# Substitutions in a minibinder against the phosphatase KdsC

The starting design was a helical minibinder of 74 residues, set against 3-deoxy-D-manno-octulosonate 8-phosphate phosphatase KdsC from Candidatus Marinimicrobia. All structures and outcomes here came from computation, so they are plausible predictions that no experiment has checked.

Target: MVRPEQQESLRKIKVIISDVDGVMTDGGIILGAGGQEFKRYDVKDGMGITMARKAGLKVCIITGRKSESVAIRAEELKFDGVYQGYFNKVEAYQVMKKEFGLDDENFLHLGDDILDIPLFEIVGFSISPADGIKQVTAVVDHVTTAPGGRGVLRETVELVLEAQGKLDDVIKELTTFS

Starting design: MPEVTFAEADRAFAAFRAEHPDFSLRALYDFMRENFAGELDLSVLLAFRRRAKRLLIERGGTTETLNAFIDSLD

The predicted pose of the binder on its target:
Amino acid sequence: MVRPEQQESLRKIKVIISDVDGVMTDGGIILGAGGQEFKRYDVKDGMGITMARKAGLKVCIITGRKSESVAIRAEELKFDGVYQGYFNKVEAYQVMKKEFGLDDENFLHLGDDILDIPLFEIVGFSISPADGIKQVTAVVDHVTTAPGGRGVLRETVELVLEAQGKLDDVIKELTTFS
Amino acid sequence: MPEVTFAEADRAFAAFRAEHPDFSLRALYDFMRENFAGELDLSVLLAFRRRAKRLLIERGGTTETLNAFIDSLD
Repeated sequence: MVRPEQQESLRKIKVIISDVDGVMTDGGIILGAGGQEFKRYDVKDGMGITMARKAGLKVCIITGRKSESVAIRAEELKFDGVYQGYFNKVEAYQVMKKEFGLDDENFLHLGDDILDIPLFEIVGFSISPADGIKQVTAVVDHVTTAPGGRGVLRETVELVLEAQGKLDDVIKELTTFS
Repeated sequence: MPEVTFAEADRAFAAFRAEHPDFSLRALYDFMRENFAGELDLSVLLAFRRRAKRLLIERGGTTETLNAFIDSLD
């Protein structure tokens, strides 16, 4: 259950920042001959991004790993920003914050591992997947019911939109075909 | 009551932290309440929670400890 002060924090969110591995995926990386690399994404997150866009929420990626599949997925879903290859995620965050002209309280960070902790210290709201490591789940504001790769980003978008009183309107808008 | 800006809160917190390097969650909460007029419990909780979270991460604390403290408030 989200606490009253957490509801107020969620009402101020304008940008959701997501890691990829262990959040949008289950953390599995499938390596093939010739250095091929595959990731499995969840379709629930696709609709989640569509819902976020309808509500005026921006969704961005910050990830330490560089992967072509991330670029493809982000273009397909029209992510508002993609920052790959940032081991120090705070560097990417500061660029993003300046570009959007927003304050720390307007950002939500969704991450599952220790490289996410510096952002958890800074942003207005922090979330871990259900299967995030203990060092992460111990310090975030909220832990999802979904594990990584099973609709975590979708659940996060719905949490934010519910707190902002926008969820029902977004669903109605997306299901009205005239 | 006049609204306190982030800059005012940050300056006050920096001074408090310098004078009281080992402050408790109670001491931090009382400081925030006194400096943010106290009447807007939710605003005080937001300001407190943000600073307390940073402190807890630095000292190896958890969100569970912070929530238990908040639940103990009047």

Binder helix 3 made most of the contacts. Its Leu42, Leu45 and Leu46 lay against the target's N-terminal helix, while Arg49, Arg50 and Lys53 reached acidic side chains and Ile57 rested on a partly hydrophobic patch. From helix 4, Thr63 hydrogen-bonded to the target backbone at Ala138, Val139 and Val140, and Asn67 and Asp71 met target Arg3. Each variant was compared with its parent, the best design up to that point.

## 1. N67R

N67R scored below the parent. Binder Asn67 had packed against target Arg3, and with arginine there the complex could not be placed with confidence. Bringing two positive side chains together may have been the cost.

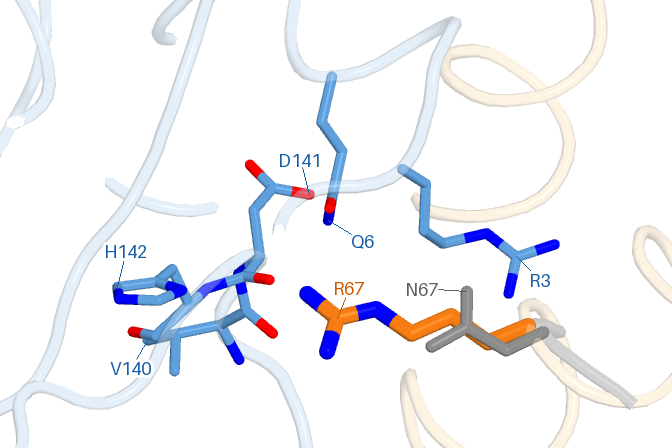
N67R overlaid on the parent's pose near target Arg3 and Asp141, with the old side chain gray, the new one orange and target residues blue, as in all close-ups. Throughout, dashed lines are the polar contacts of just the one model drawn; a bond that most other predictions lack is treated as absent in the text.

## 2. F6D+G61S+T62I

F6D+G61S+T62I also came in below the parent. Phe6, in binder helix 1, had lain against target Glu105, while the loop residues Gly61 and Thr62 had grazed target Val139 and packed on Ala138, respectively. No reliable pose emerged. Aspartate could have repelled Glu105, but the loop substitutions might equally have been responsible.

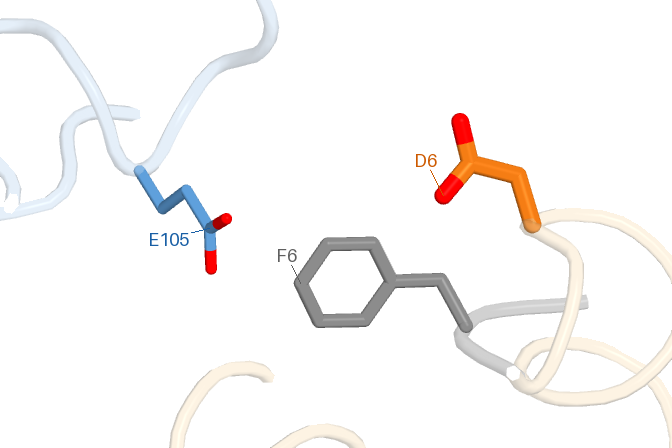
F6D overlaid on the parent's pose beside target Glu105.

## 3. N67D

With N67D, the design scored below its parent. Aspartate might have been expected to pair with target Arg3, yet the pose became uncertain. Since both charges had now fared worse than asparagine, simple charge matching did not explain this position.

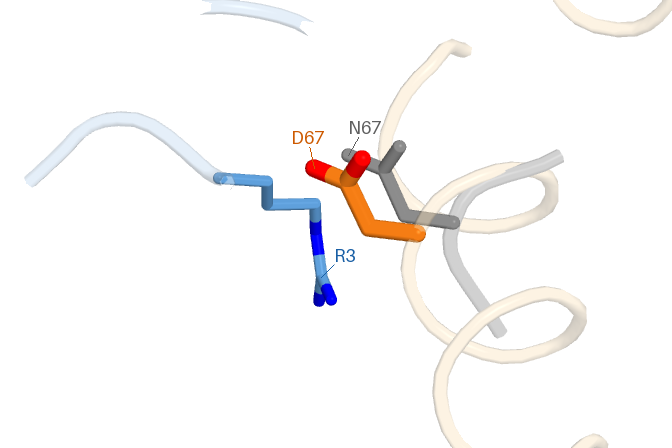
N67D beside target Arg3.

## 4. L46D+R50Y

L46D+R50Y scored above the parent and was carried forward. Binder Leu46 had sat in polar surroundings, against target Glu5, Glu8 and Ser9. Aspartate let go of Glu5, hydrogen-bonded to Ser9 and formed a salt bridge with Lys12.

At binder position 50, tyrosine gave up arginine's salt bridge to target Asp104, kept the hydrogen bond to the Ile122 backbone, and packed along Ile122, Val123 and Gly124. Nearby, binder Lys53 moved its backbone hydrogen bond from target Phe120 to Val123. Both new side chains looked well suited, though their contributions could not be separated.

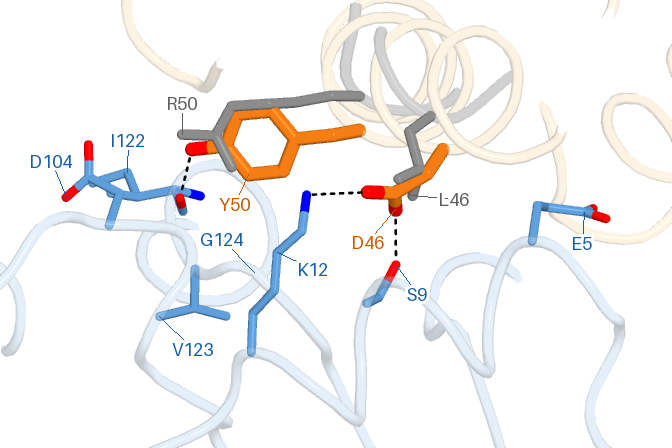
L46D+R50Y with target Ser9, Lys12, Asp104 and Ile122 through Gly124.

## 5. K53T

K53T fell far below the parent. Binder Lys53 had both bridged to target Asp141 and hydrogen-bonded to the Val123 backbone, and without it the binder had no dependable placement. Threonine, short and uncharged, probably could do neither job.

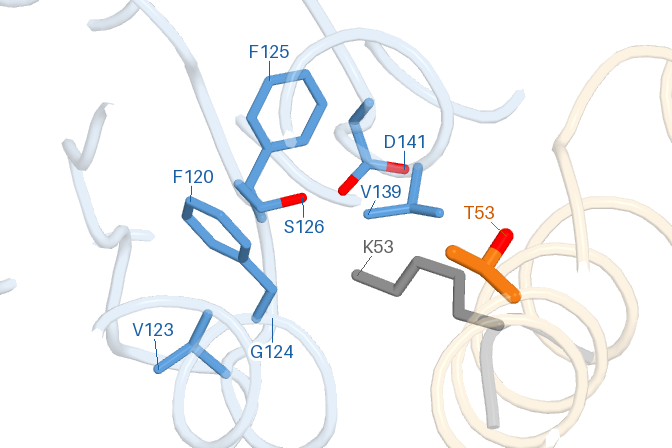
K53T overlaid on the parent's pose near target Val123 and Asp141.

## 6. Y50S

The Y50S variant scored below the parent. Serine retained a hydroxyl but lacked the ring that had covered target Ile122 through Gly124, and the pose was no longer well defined. The position seemed to need reach and packing surface.

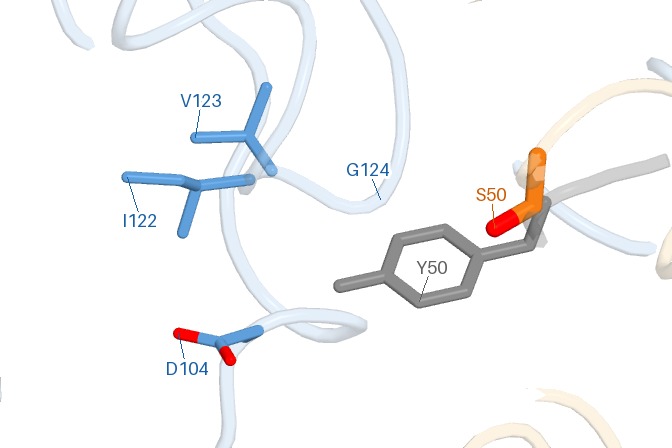
Y50S with target Asp104, Ile122, Val123 and Gly124.

## 7. L42M+R49K

L42M+R49K landed far below the parent. Binder Leu42 had packed on target Pro4 and Glu5, and Arg49 had formed salt bridges with Glu5 and Asp141. Conservative as the substitutions looked, no convincing pose remained. Lysine may have lacked the spread of arginine's guanidinium group, or the more flexible methionine may have packed less well.

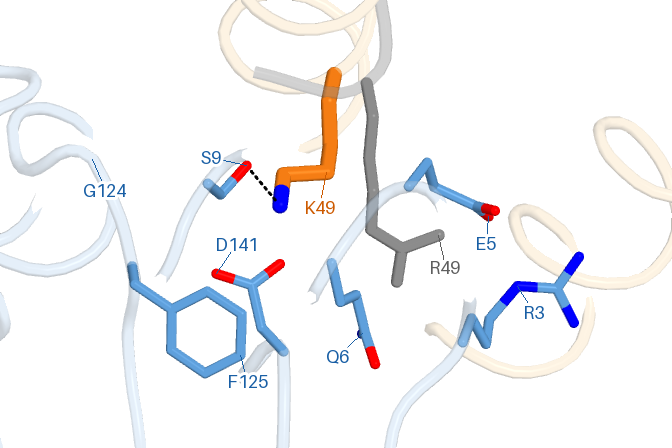
R49K among target Arg3, Glu5, Gln6 and Asp141.

## 8. I57F

I57F scored above the parent and replaced it. Binder Ile57 had touched target Phe120, Glu121 and Val139; phenylalanine kept these and reached Ile117 too. The larger ring probably filled this partly hydrophobic patch better, and the gain came even though binder Lys53 lost its hydrogen bond to target Val123.

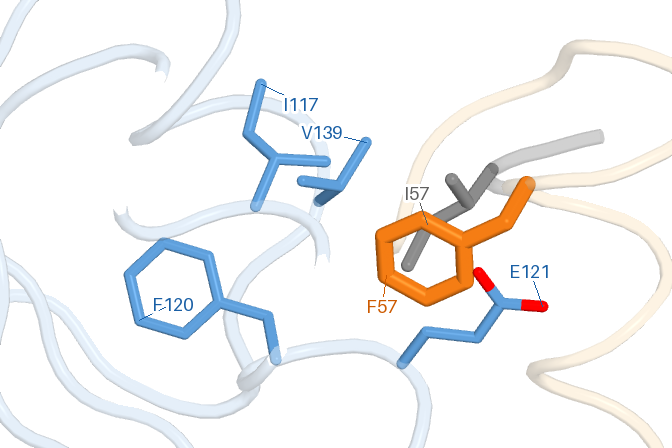
I57F against target Ile117, Phe120, Glu121 and Val139.

## 9. L45Y+N67D

The pair L45Y+N67D scored far below the parent. Binder Leu45 had packed on target Glu5 and Asn67 on Arg3, and the variant gave no trustworthy pose. N67D had already been unfavorable alone in the starting design, so any added cost from the bulkier tyrosine remained uncertain.

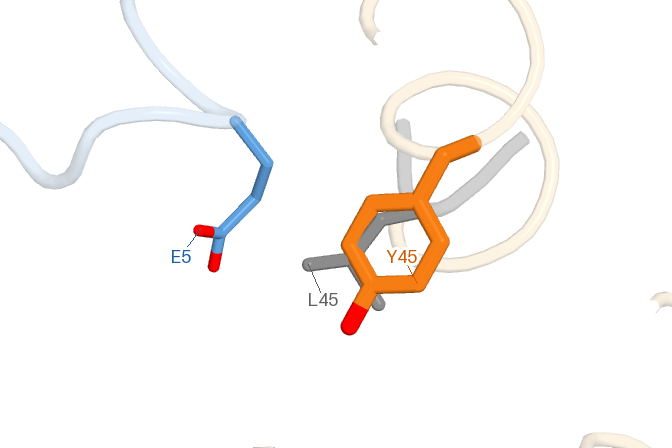
L45Y overlaid on the parent's pose beside target Glu5.

## 10. R49E+R54L+T63S

R49E+R54L+T63S dropped far below the parent. Binder Arg54 had only brushed target Glu121, whereas Thr63 had held the backbone from Ala138 to Val140 and Arg49 had bridged Glu5 and Asp141. The variant's placement was unresolved. Putting glutamate between two target acids was a likely culprit, though it was not tested alone.

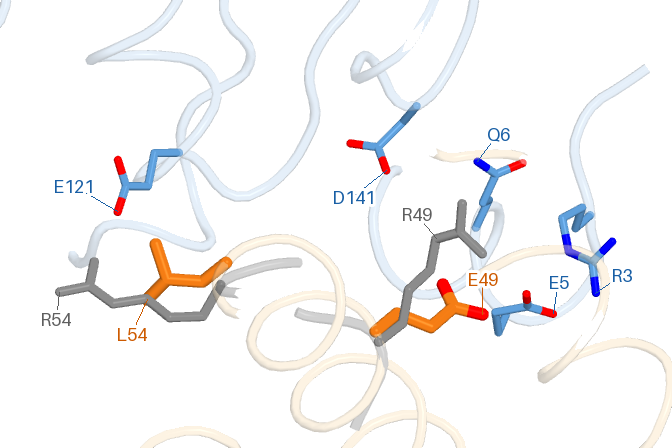
R49E+R54L overlaid on the parent's pose near target Glu5, Glu121 and Asp141.

## 11. I70E

I70E left the design far below its parent. Ile70, in binder helix 4, had packed against target Glu5, and glutamate there yielded no credible pose. It presumably replaced useful nonpolar contact with repulsion between acids.

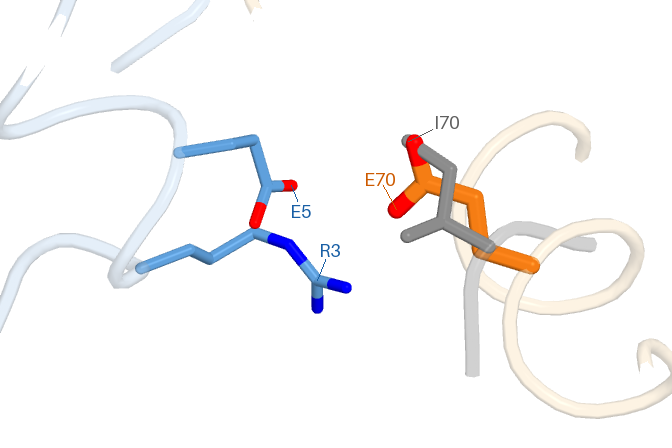
I70E overlaid on the parent's pose near target Arg3 and Glu5.

## 12. F6E+N67Y

F6E+N67Y scored far below the parent as well. Binder Phe6 had by now been lying against target Asp103, Asp104 and Glu105, an unpromising setting for another acid, while Asn67 still touched Arg3. With the pose in doubt, charge repulsion could not be distinguished from the cost of replacing Asn67.

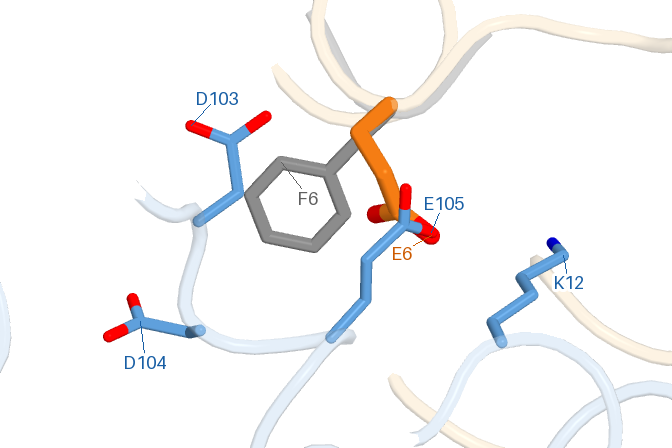
F6E overlaid on the parent's pose near target Asp103, Asp104 and Glu105.

## 13. F6Y+S43A

For F6Y+S43A, the score was below the parent's. Binder Tyr6 kept contact with target Glu105 and gained a hydrogen bond to it involving the backbone, but no longer packed on Asp103 or Asp104. Ala43 lost serine's marginal contact with target Glu8. These small changes did not clearly explain the result.

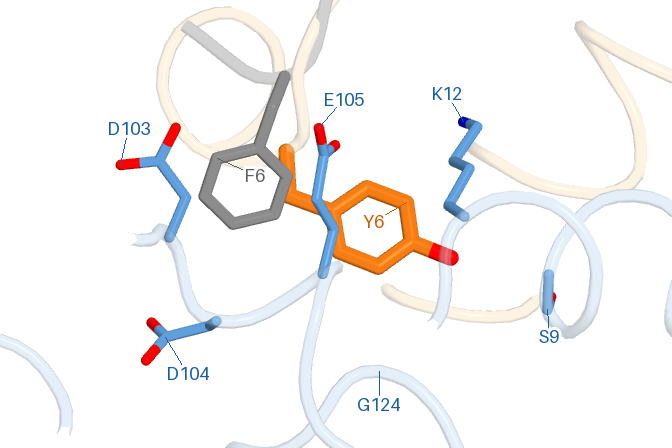
F6Y near target Asp103, Asp104 and Glu105.

## 14. F6S+L40D+I70F

F6S+L40D+I70F scored far above the parent and became the new one. Binder Ser6 exchanged phenylalanine's packing on the acidic stretch for a hydrogen bond to target Glu105. Phe70 packed on target Glu5, as isoleucine had, and binder loop position 40 made no lasting target contact before or after.

Elsewhere, binder Asp46 gained a hydrogen bond to the target Ser9 backbone. Binder Arg49 traded its salt bridge with target Glu5 for packing and moved away from the like charge of Arg3. The benefit may have come partly from this resettling, and no single substitution could be credited.

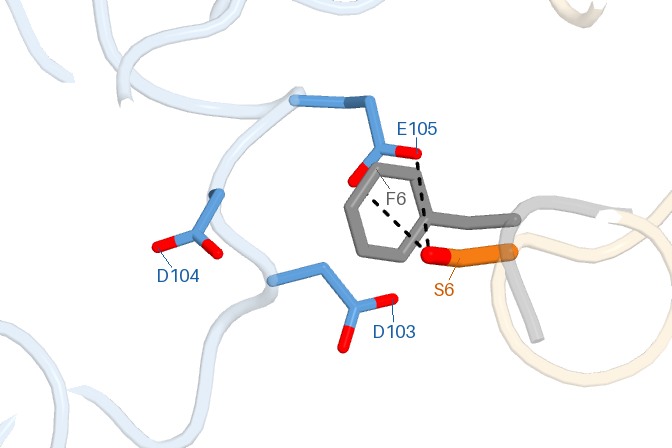
F6S with target Asp103, Asp104 and Glu105.

## 15. Y50E+F70L

Y50E+F70L came out far below the parent. Binder Tyr50 had packed on target Glu105, Ile122 and Gly124, and Phe70 on Glu5. With both rings gone, the binder could not be confidently positioned. Lost packing and a new acid near Glu105 were both plausible causes.

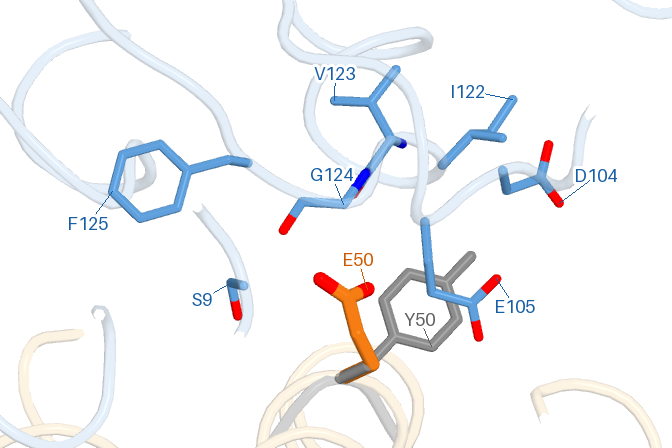
Y50E overlaid on the parent's pose near target Glu105 and Ile122 through Gly124.

## What the target wants from a binder

The best design was variant 14, which carried F6S+L40D+L46D+R50Y+I57F+I70F. It scored far above the starting design, with a confidently predicted interface.

Final design: MPEVTSAEADRAFAAFRAEHPDFSLRALYDFMRENFAGEDDLSVLDAFRYRAKRLLFERGGTTETLNAFFDSLD

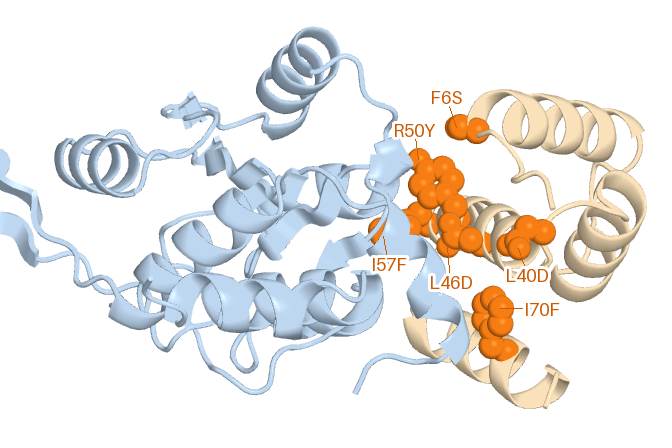
The final complex, with the target pale blue, the binder pale orange and side chains that differ from the start as orange spheres.

The predictions favored an interface carried by binder helix 3, with Lys53 and Arg49 as long cations beside target Asp141, Tyr50 along target Ile122 through Gly124, and Phe57 on the patch around target Phe120 and Val139. In helix 4, they favored neutral Asn67 at target Arg3 and a hydrophobic residue at position 70 against target Glu5, while Thr63 retained its bonds to the target backbone. Binder Asp46, paired with target Ser9 and Lys12, and Ser6, bonded to Glu105, also fitted, although they, like Tyr50 and Phe70, arrived only alongside other substitutions.

The predictions disfavored short side chains at binder positions 50 and 53, and either charge at 67. They also disfavored acids facing the target's own acids, most clearly at binder position 70 and, judging from combined substitutions, at 6, 49 and 50.